# A minibinder for a Vibrio iron-molybdenum cofactor biosynthesis domain protein

Our target is the dinitrogenase iron-molybdenum cofactor biosynthesis domain-containing protein from Vibrio.

Target sequence: MLNNRRKLSVEPRPNNSEFSFNIAFATQDRHHVDQHFGTAKCVLIYGVGKKSWSLLEAIEYQEVDEDRHGKLPSRINDLSVLNCAAIYCNACGVSAIRQLMQSGVNPVKVQQGMDIHALIASLQKDLVGTPTGWIKRALMQKPQRNDTSLDDQQRLEHLMDEEWV

Starting binder sequence: NLGLAAIDFERFSEEEARRAIDYGIRLAKNATPSEFAEILSAADRIAPLSPSLDDYAEDLLMRFLNQ

The two are predicted to dock like this:
């Protein structure tokens, strides 16, 4: 069985009630968002709340081939399993946007080289204020962390139909 | 509706495709579900035509997703 990535989980995990949602960042240097989602060297996942944040997981991908379409389902599943509300990247492509939306993960395109902690601080400012856009939708859809629900498929269909547009 | 479904983008230059979409969405500050489905369909149709249109389509979708 081939492993084409490493996951470095922070244990024990922080209490979910402290965080509003989990946010993923596509990065090479683990400090800036400077990667295309489909070819990113690393994805960092943070729990983010109004007053605190914590790194929850770092996913390192092996040397990336040019065929990013073949690897997208696995990368998106990594985010979905961790209940990520969003993935911050420099680019992701139209195909990835469709698949991310189907999995309940909102893509956020930012300028190359944006500082991850600065982006978290900006997000926290929106959380304290009046959140709009995907942030408001993510807060309305905050699920329990025990996501072995028998209704997962029906929940995804609901997300695609109602709150999105 | 935004009028995007009837456009044959393969007959357009890149600039013409962008202008046609910009015109179709000119009044859609916040897309309805039906309008977003039309925008997504247009993005899917233009993205394979060139890297520049893929970038435009991605930015277009991000605009409506981040409202």
């Amino acid at each position: 069985m081939l492993n084409n990535r490493r996951k470095l989980s922070v244990e024990p995990r922080p209490n979910n009630s402290e965080f509003s949602f989990n946010i993923a960042f596509a990065t090479q240097d683990r400090h800036h968002v400077d990667q295309h989602f489909g070819t990113a060297k690393c994805v960092l996942i943070y729990g983010v709340g109004k007053k605190s944040w914590s790194l929850l997981e770092a996913i390192e991908y092996q040397e990336v081939d040019e065929d990013r379409h073949g690897k997208l389902p696995s990368r998106i599943n990594d985010l979905s399993v961790l209940n990520c509300a969003a993935i911050y990247c420099n680019a992701c492509g139209v195909s990835a946007i469709r698949q991310l939306m189907q999995s309940g993960v909102n893509p956020v395109k930012v300028q190359q080289g944006m500082d991850i902690h600065a982006l978290i601080a900006s997000l926290q400012k929106d959380l304290v204020g009046t959140p709009t856009g995907w942030i408001k939708r993510a807060l309305m859809q905050k699920p329990q962390r025990n996501d072995t629900s028998l209704d997962d498929q029906q929940r995804l269909e609901h997300l695609m139909d109602e709150e999105w547009v | 509706n935004l009028g995007l479904a009837a456009i044959d983008f393969e007959r357009f230059s890149e600039e013409e495709a962008r202008r046609a979409i910009d015109y179709g969405i000119r009044l859609a500050k916040n897309a309805t579900p039906s309008e977003f489905a039309e925008i997504l369909s247009a993005a899917d149709r233009i993205a394979p035509l060139s890297p520049s249109l893929d970038d435009y389509a991605e930015d277009l979708l991000m605009r409506f997703l981040n409202q």

Every structure we discuss, and every rise or fall in binding, is a computed estimate rather than a measurement.

## K29P and A43V

With K29P and A43V, binding is expected to increase relative to the starting design. The binder's loop position 29 has no lasting contact before or after, and position 43, in helix 2, still only grazes target V94. Next door, however, binder D44 gains packing against target V94 and S95 and a hydrogen bond to the S95 backbone. Perhaps the helix seats better, though we cannot credit either mutation alone. This variant becomes the template, the best design so far, on which we build.

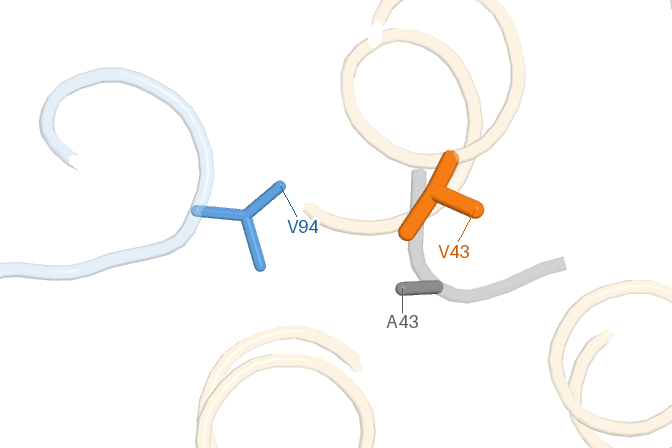
A43V beside target V94, with the old side chain in gray, the new one in orange and the target in blue. Dashes in these pictures mark polar contacts in a single prediction; the text counts only contacts that most of the models share.

## E58P and L61Y

Variant E58P with L61Y shows a large loss in predicted affinity. In the template's helix 3, E58 hydrogen-bonds to the target backbone at C92 and G93, while L61 rests on target V94 and I97. The variant cannot be placed reliably. Proline cannot make those bonds and may bend the helix, and tyrosine may crowd the nonpolar patch. We keep the template.

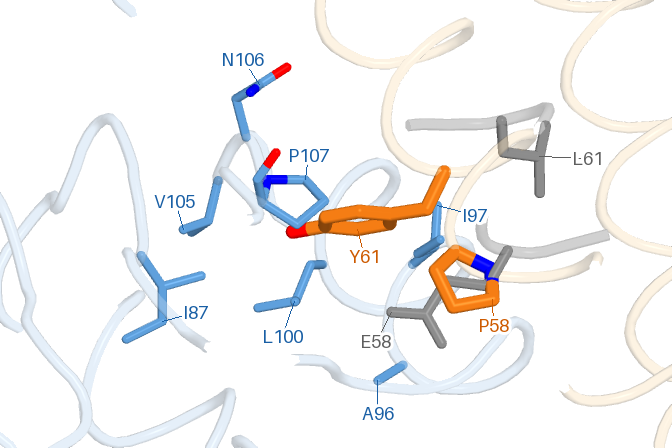
E58P and L61Y, overlaid on the template's pose near target A96, I97 and L100.

## M62I and L65F

The M62I, L65F mutant is predicted to be strongly affinity-reducing. From the binder's helix 3, M62 covers target I97, P107 and K109, and L65 meets target M101 and P107. No dependable bound arrangement emerges afterward. Branched isoleucine and a rigid ring may fit this surface poorly despite being hydrophobic, and neither is retained.

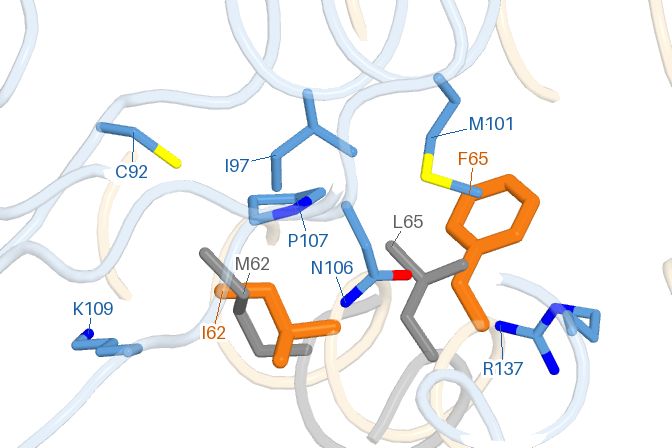
M62I and L65F among target I97, M101, P107 and K109.

## F36Y and L61T

Once F36Y and L61T are introduced, binding is expected to fall far below the template's. Binder F36, in helix 2, has no stable contact, whereas L61 lies against target V94 and I97. The variant's placement is uncertain, but a smaller, polar threonine plausibly covers that pair less well. The template stands.

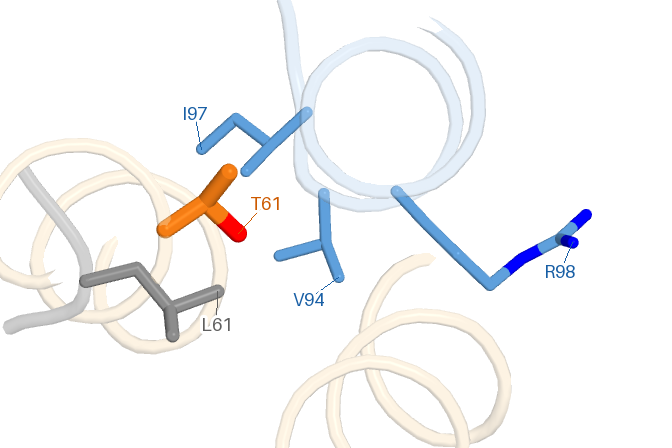
L61T, overlaid on the template's pose beside target V94, I97 and R98.

## D44Q and L65H

Assessed against the target, D44Q with L65H gives a steep drop in computed affinity. Binder D44 forms a salt bridge with target R98, which neutral glutamine cannot reproduce. Histidine, meanwhile, puts a polar ring where leucine meets target M101 and P107. Either could hurt, but we have no trustworthy complex to inspect. Both are dropped.

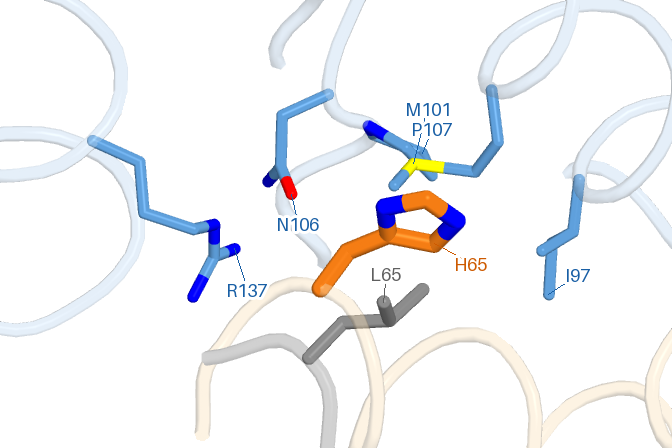
L65H, overlaid on the template's pose near target M101, P107 and R137.

## D44P and N66Q

Prediction classes the D44P, N66Q mutant as sharply affinity-reducing. Binder N66, at the end of helix 3, hydrogen-bonds to target N106 and the P107 backbone and leans on target W134. The new contacts cannot be assigned with confidence. Proline removes the charge that pairs with target R98 and may disrupt the binder's helix 2, making it a natural suspect. We stay with the template.

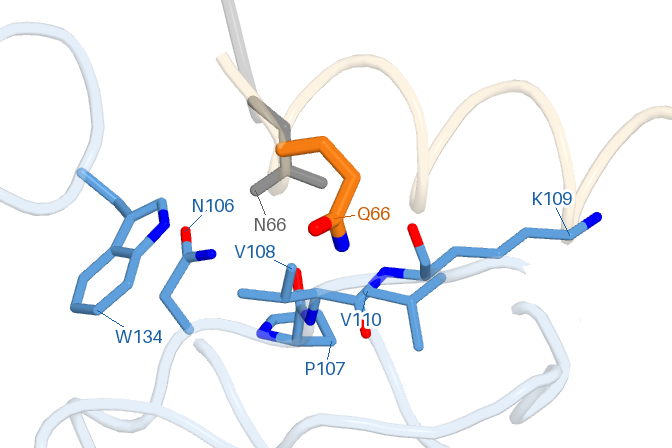
N66Q, overlaid on the template's pose near target N106, P107 and W134.

## S41T and N66Q

When we consider S41T with N66Q, binding is expected to rise relative to the template. Binder position 41, in helix 2, only brushes target R98 either way. The longer Q66 trades asparagine's contacts for packing on target V108 and a hydrogen bond to the K109 backbone, and binder E58 gains contact with target C92.

Glutamine's reach seems to suit this strand, which also suggests that proline is the problem in the previous variant. Both S41T and N66Q join the template.

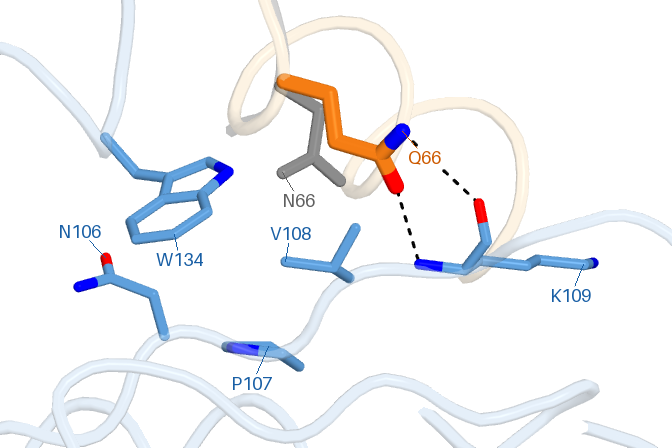
N66Q beside target N106, P107, V108, K109 and W134.

## M62F and L65W

Variant M62F with L65W brings a large loss in modelled affinity. Binder F62 keeps methionine's partners and adds target C92, while W65 touches target P107 as well as M101. However, binder Q66 loses its hold on target V108 and K109, and binder Q67 loses a backbone hydrogen bond to target G133. The bulky rings may win local contact by displacing the end of the helix. We keep neither.

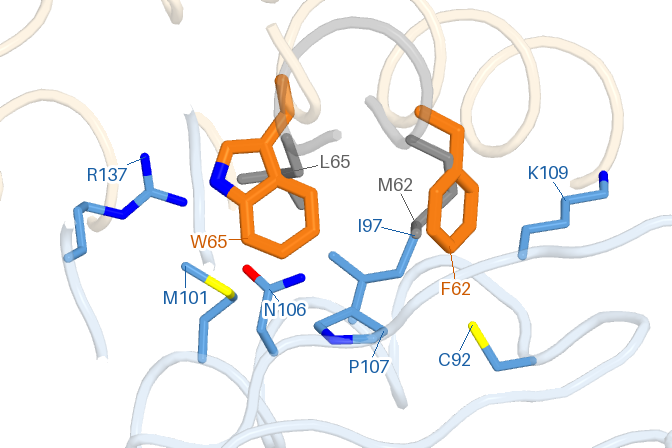
M62F and L65W among target C92, I97, M101 and P107.

## F36W and T41Q

The F36W, T41Q mutant is computed to be severely affinity-reducing. In the template, these helix 2 residues only skim target M101 and R98, respectively, and the variant has no reliable docking position. Such light contacts do not explain so large an effect. The template is unchanged.

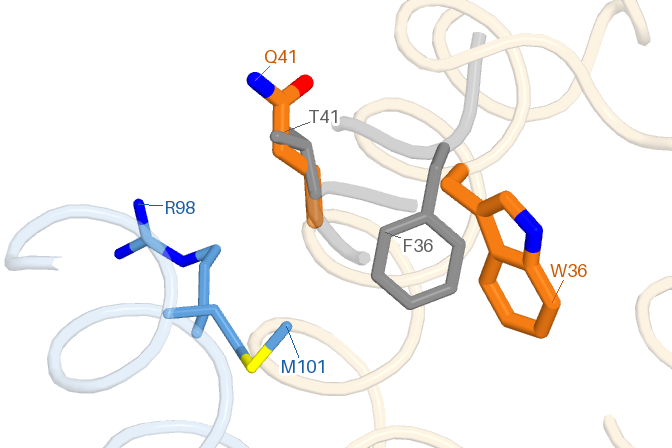
F36W and T41Q, overlaid on the template's pose beside target R98 and M101.

## D44Y and Q66S

With D44Y and Q66S in place, binding is expected to decrease greatly from the template's. No convincing complex emerges, so we reason from the old contacts. Tyrosine lacks the charge that pairs with target R98, and serine is probably too short to reach target V108 and K109 as glutamine does. We discard both.

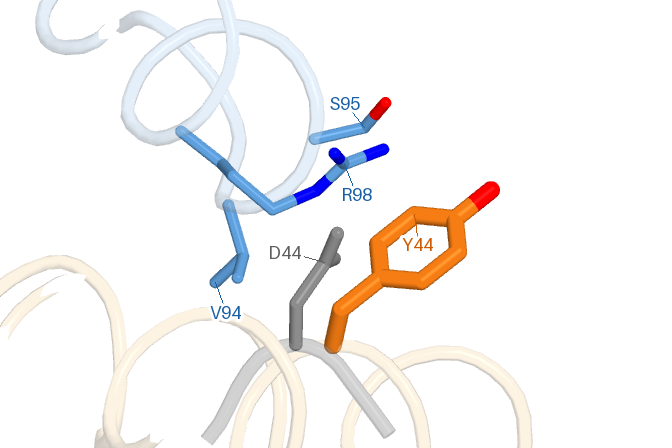
D44Y beside target V94, S95 and R98.

## L40K and A57L

For variant L40K with A57L, the prediction is a major loss in affinity. Binder L40, in helix 2, lies against target R98 and M101, and A57, in helix 3, just reaches target V94. The new arrangement is unresolved. Lysine may repel the arginine while giving up nonpolar packing, and leucine may need more room than position 57 offers. Neither goes forward.

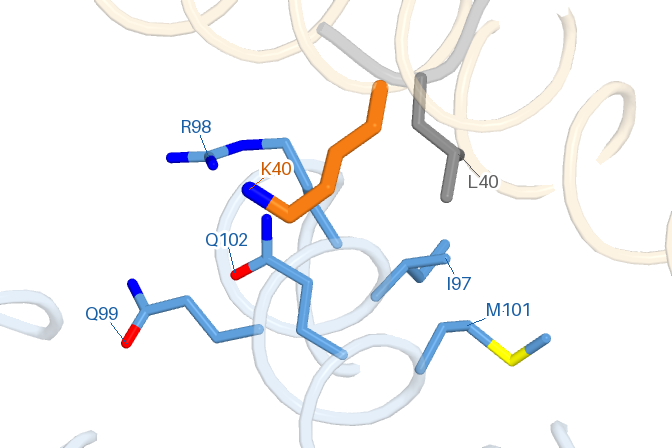
L40K, overlaid on the template's pose near target I97, R98 and M101.

## A47V and P48K

The A47V, P48K mutant is predicted to be affinity-enhancing. Binder position 47 stays against target V94, and valine may cover it more fully. Replacing proline, which has no persistent target contact, may also steady helix 2. There are apparent costs: K48 puts a positive charge near target R98, and binder D44 loses its hydrogen bond to the target's S95 backbone. The contacts alone do not explain the gain. This variant becomes the template.

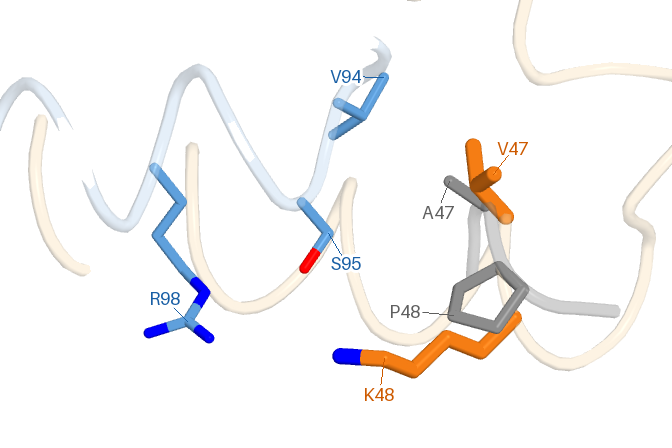
A47V and P48K near target V94, S95 and R98, with the old binder overlaid on the new pose.

## P33Y and L61A

Once we make P33Y and L61A, binding is expected to drop far below the template's. In the binder's helix 2, P33 hardly meets target D161, whereas tyrosine packs against target M101 and R137. Alanine at 61 keeps only a faint contact with target I97. The binder shifts, and its V43 and V47 both leave target V94. The added contacts apparently cannot make up for uncovering that patch, so the template stays.

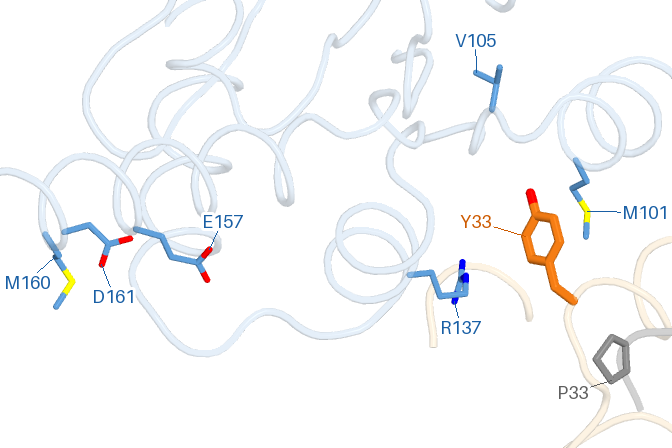
P33Y near target M101, R137 and D161.

## V47M and Q67V

Variant V47M with Q67V registers a large loss in computed affinity. Methionine still meets target V94, and the binder's terminal residue goes from no stable contact to grazing target G133 and R137. Despite some new packing elsewhere, binder D54 loses its hydrogen bond to the target's V94 backbone, and binder L40 and E58 lose packing on target R98 and I97, respectively. The longer methionine may unsettle the fit. We leave both behind.

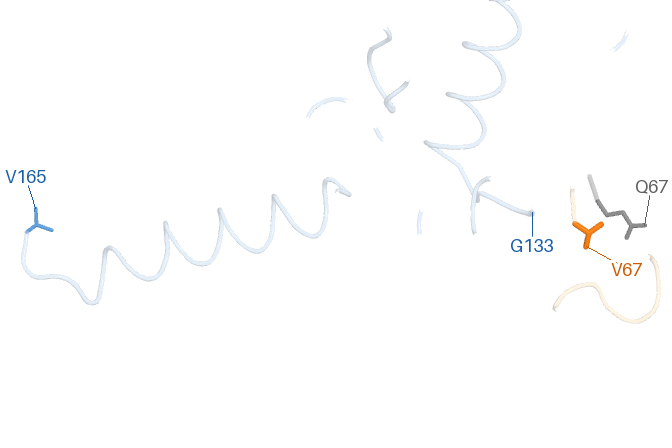
Q67V near target G133 and V165.

## P33A and M62Q

Modelling classes the P33A, M62Q mutant as affinity-reducing. Binder A33 makes no lasting contact. Q62 keeps target I97 and K109 but gives up P107 and V108, and binder Q66 also loses V108. The salt bridge to target K109 passes from binder E58 to D59. A polar amide probably covers this strand less well than methionine, and we retain the template.

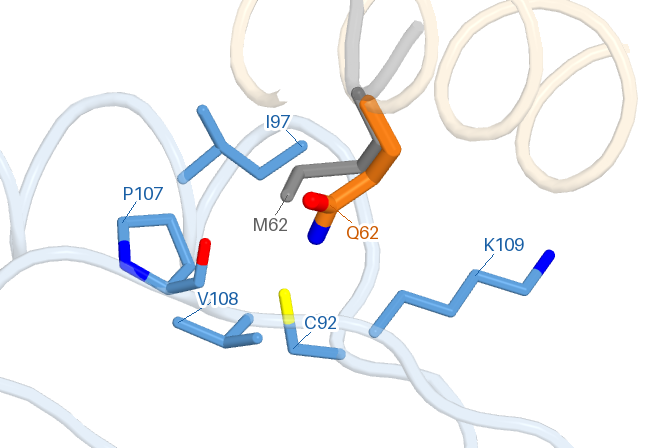
M62Q among target I97, P107, V108 and K109.

## P33N and F36M

With P33N and F36M, binding is expected to decrease relative to the template. Proline's slight contact with target D161 disappears, and neither new residue engages the target consistently. Binder V43 loses its packing on target V94, so the effect may be indirect, through the shape of helix 2. Neither mutation is kept.

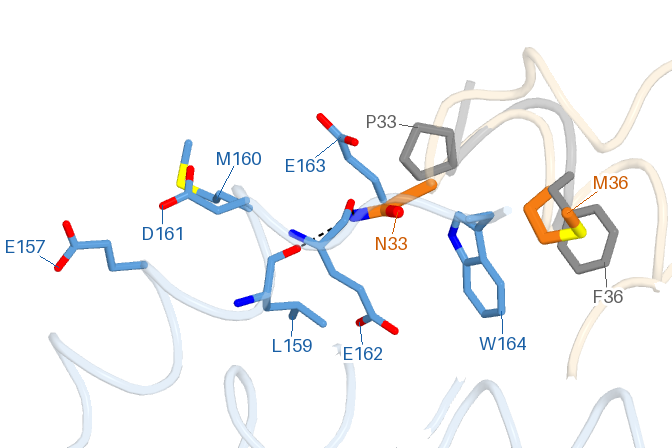
P33N and F36M with target M160, D161 and W164.

## L61F and Q67N

Variant L61F with Q67N shows a loss in predicted affinity. Where leucine rests on target V94 and I97, phenylalanine merely brushes I97, and binder V47 loses V94 too. Binder N67 adds only a glancing contact with target G133. The ring seems a poorer match for this patch than leucine, and the template remains.

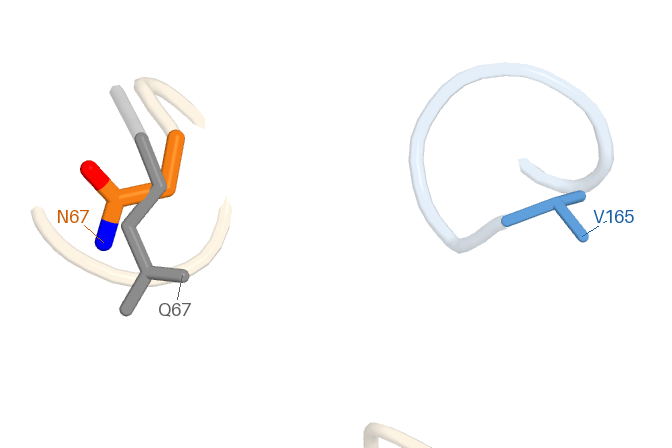
Q67N with target V165.

## The best design and what the target wants

The best design carries K29P, S41T, A43V, A47V, P48K and N66Q, and is predicted to bind far better than the start.

Final binder sequence: NLGLAAIDFERFSEEEARRAIDYGIRLAPNATPSEFAEILTAVDRIVKLSPSLDDYAEDLLMRFLQQ

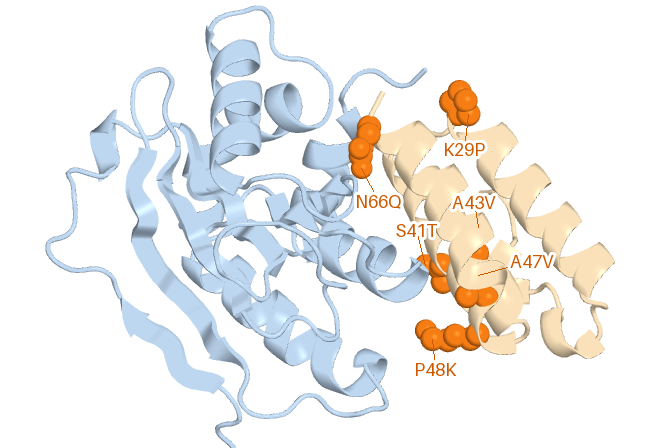
The final complex, with the target in pale blue, the binder in pale orange and side chains that differ from the start as orange spheres.

Because the mutations come in pairs, preferences at single positions are inferences. The predictions favor moderately sized nonpolar side chains over the target's helical V94, I97 and M101 and its strand from P107 to K109. On the binder, that means valines at 43 and 47, leucines at 40, 61 and 65, and a flexible methionine at 62.

Around that core, they favor well-placed polar groups. Binder D44 pairs with target R98, and binder E58 pairs with target K109 while bonding to the backbone of C92 and G93. Binder D54 and Q66 hydrogen-bond to the target backbone at V94 and K109, respectively.

The predictions disfavor aromatic rings at binder positions 61, 62 and 65, small or polar replacements in the core, and removal of the acids at 44 and 58. Every variant altering binder P33 or F36 also fares worse, although they contact little. Above all, the predictions favor preserving the fit around target V94 and along the strand over adding contacts at its expense.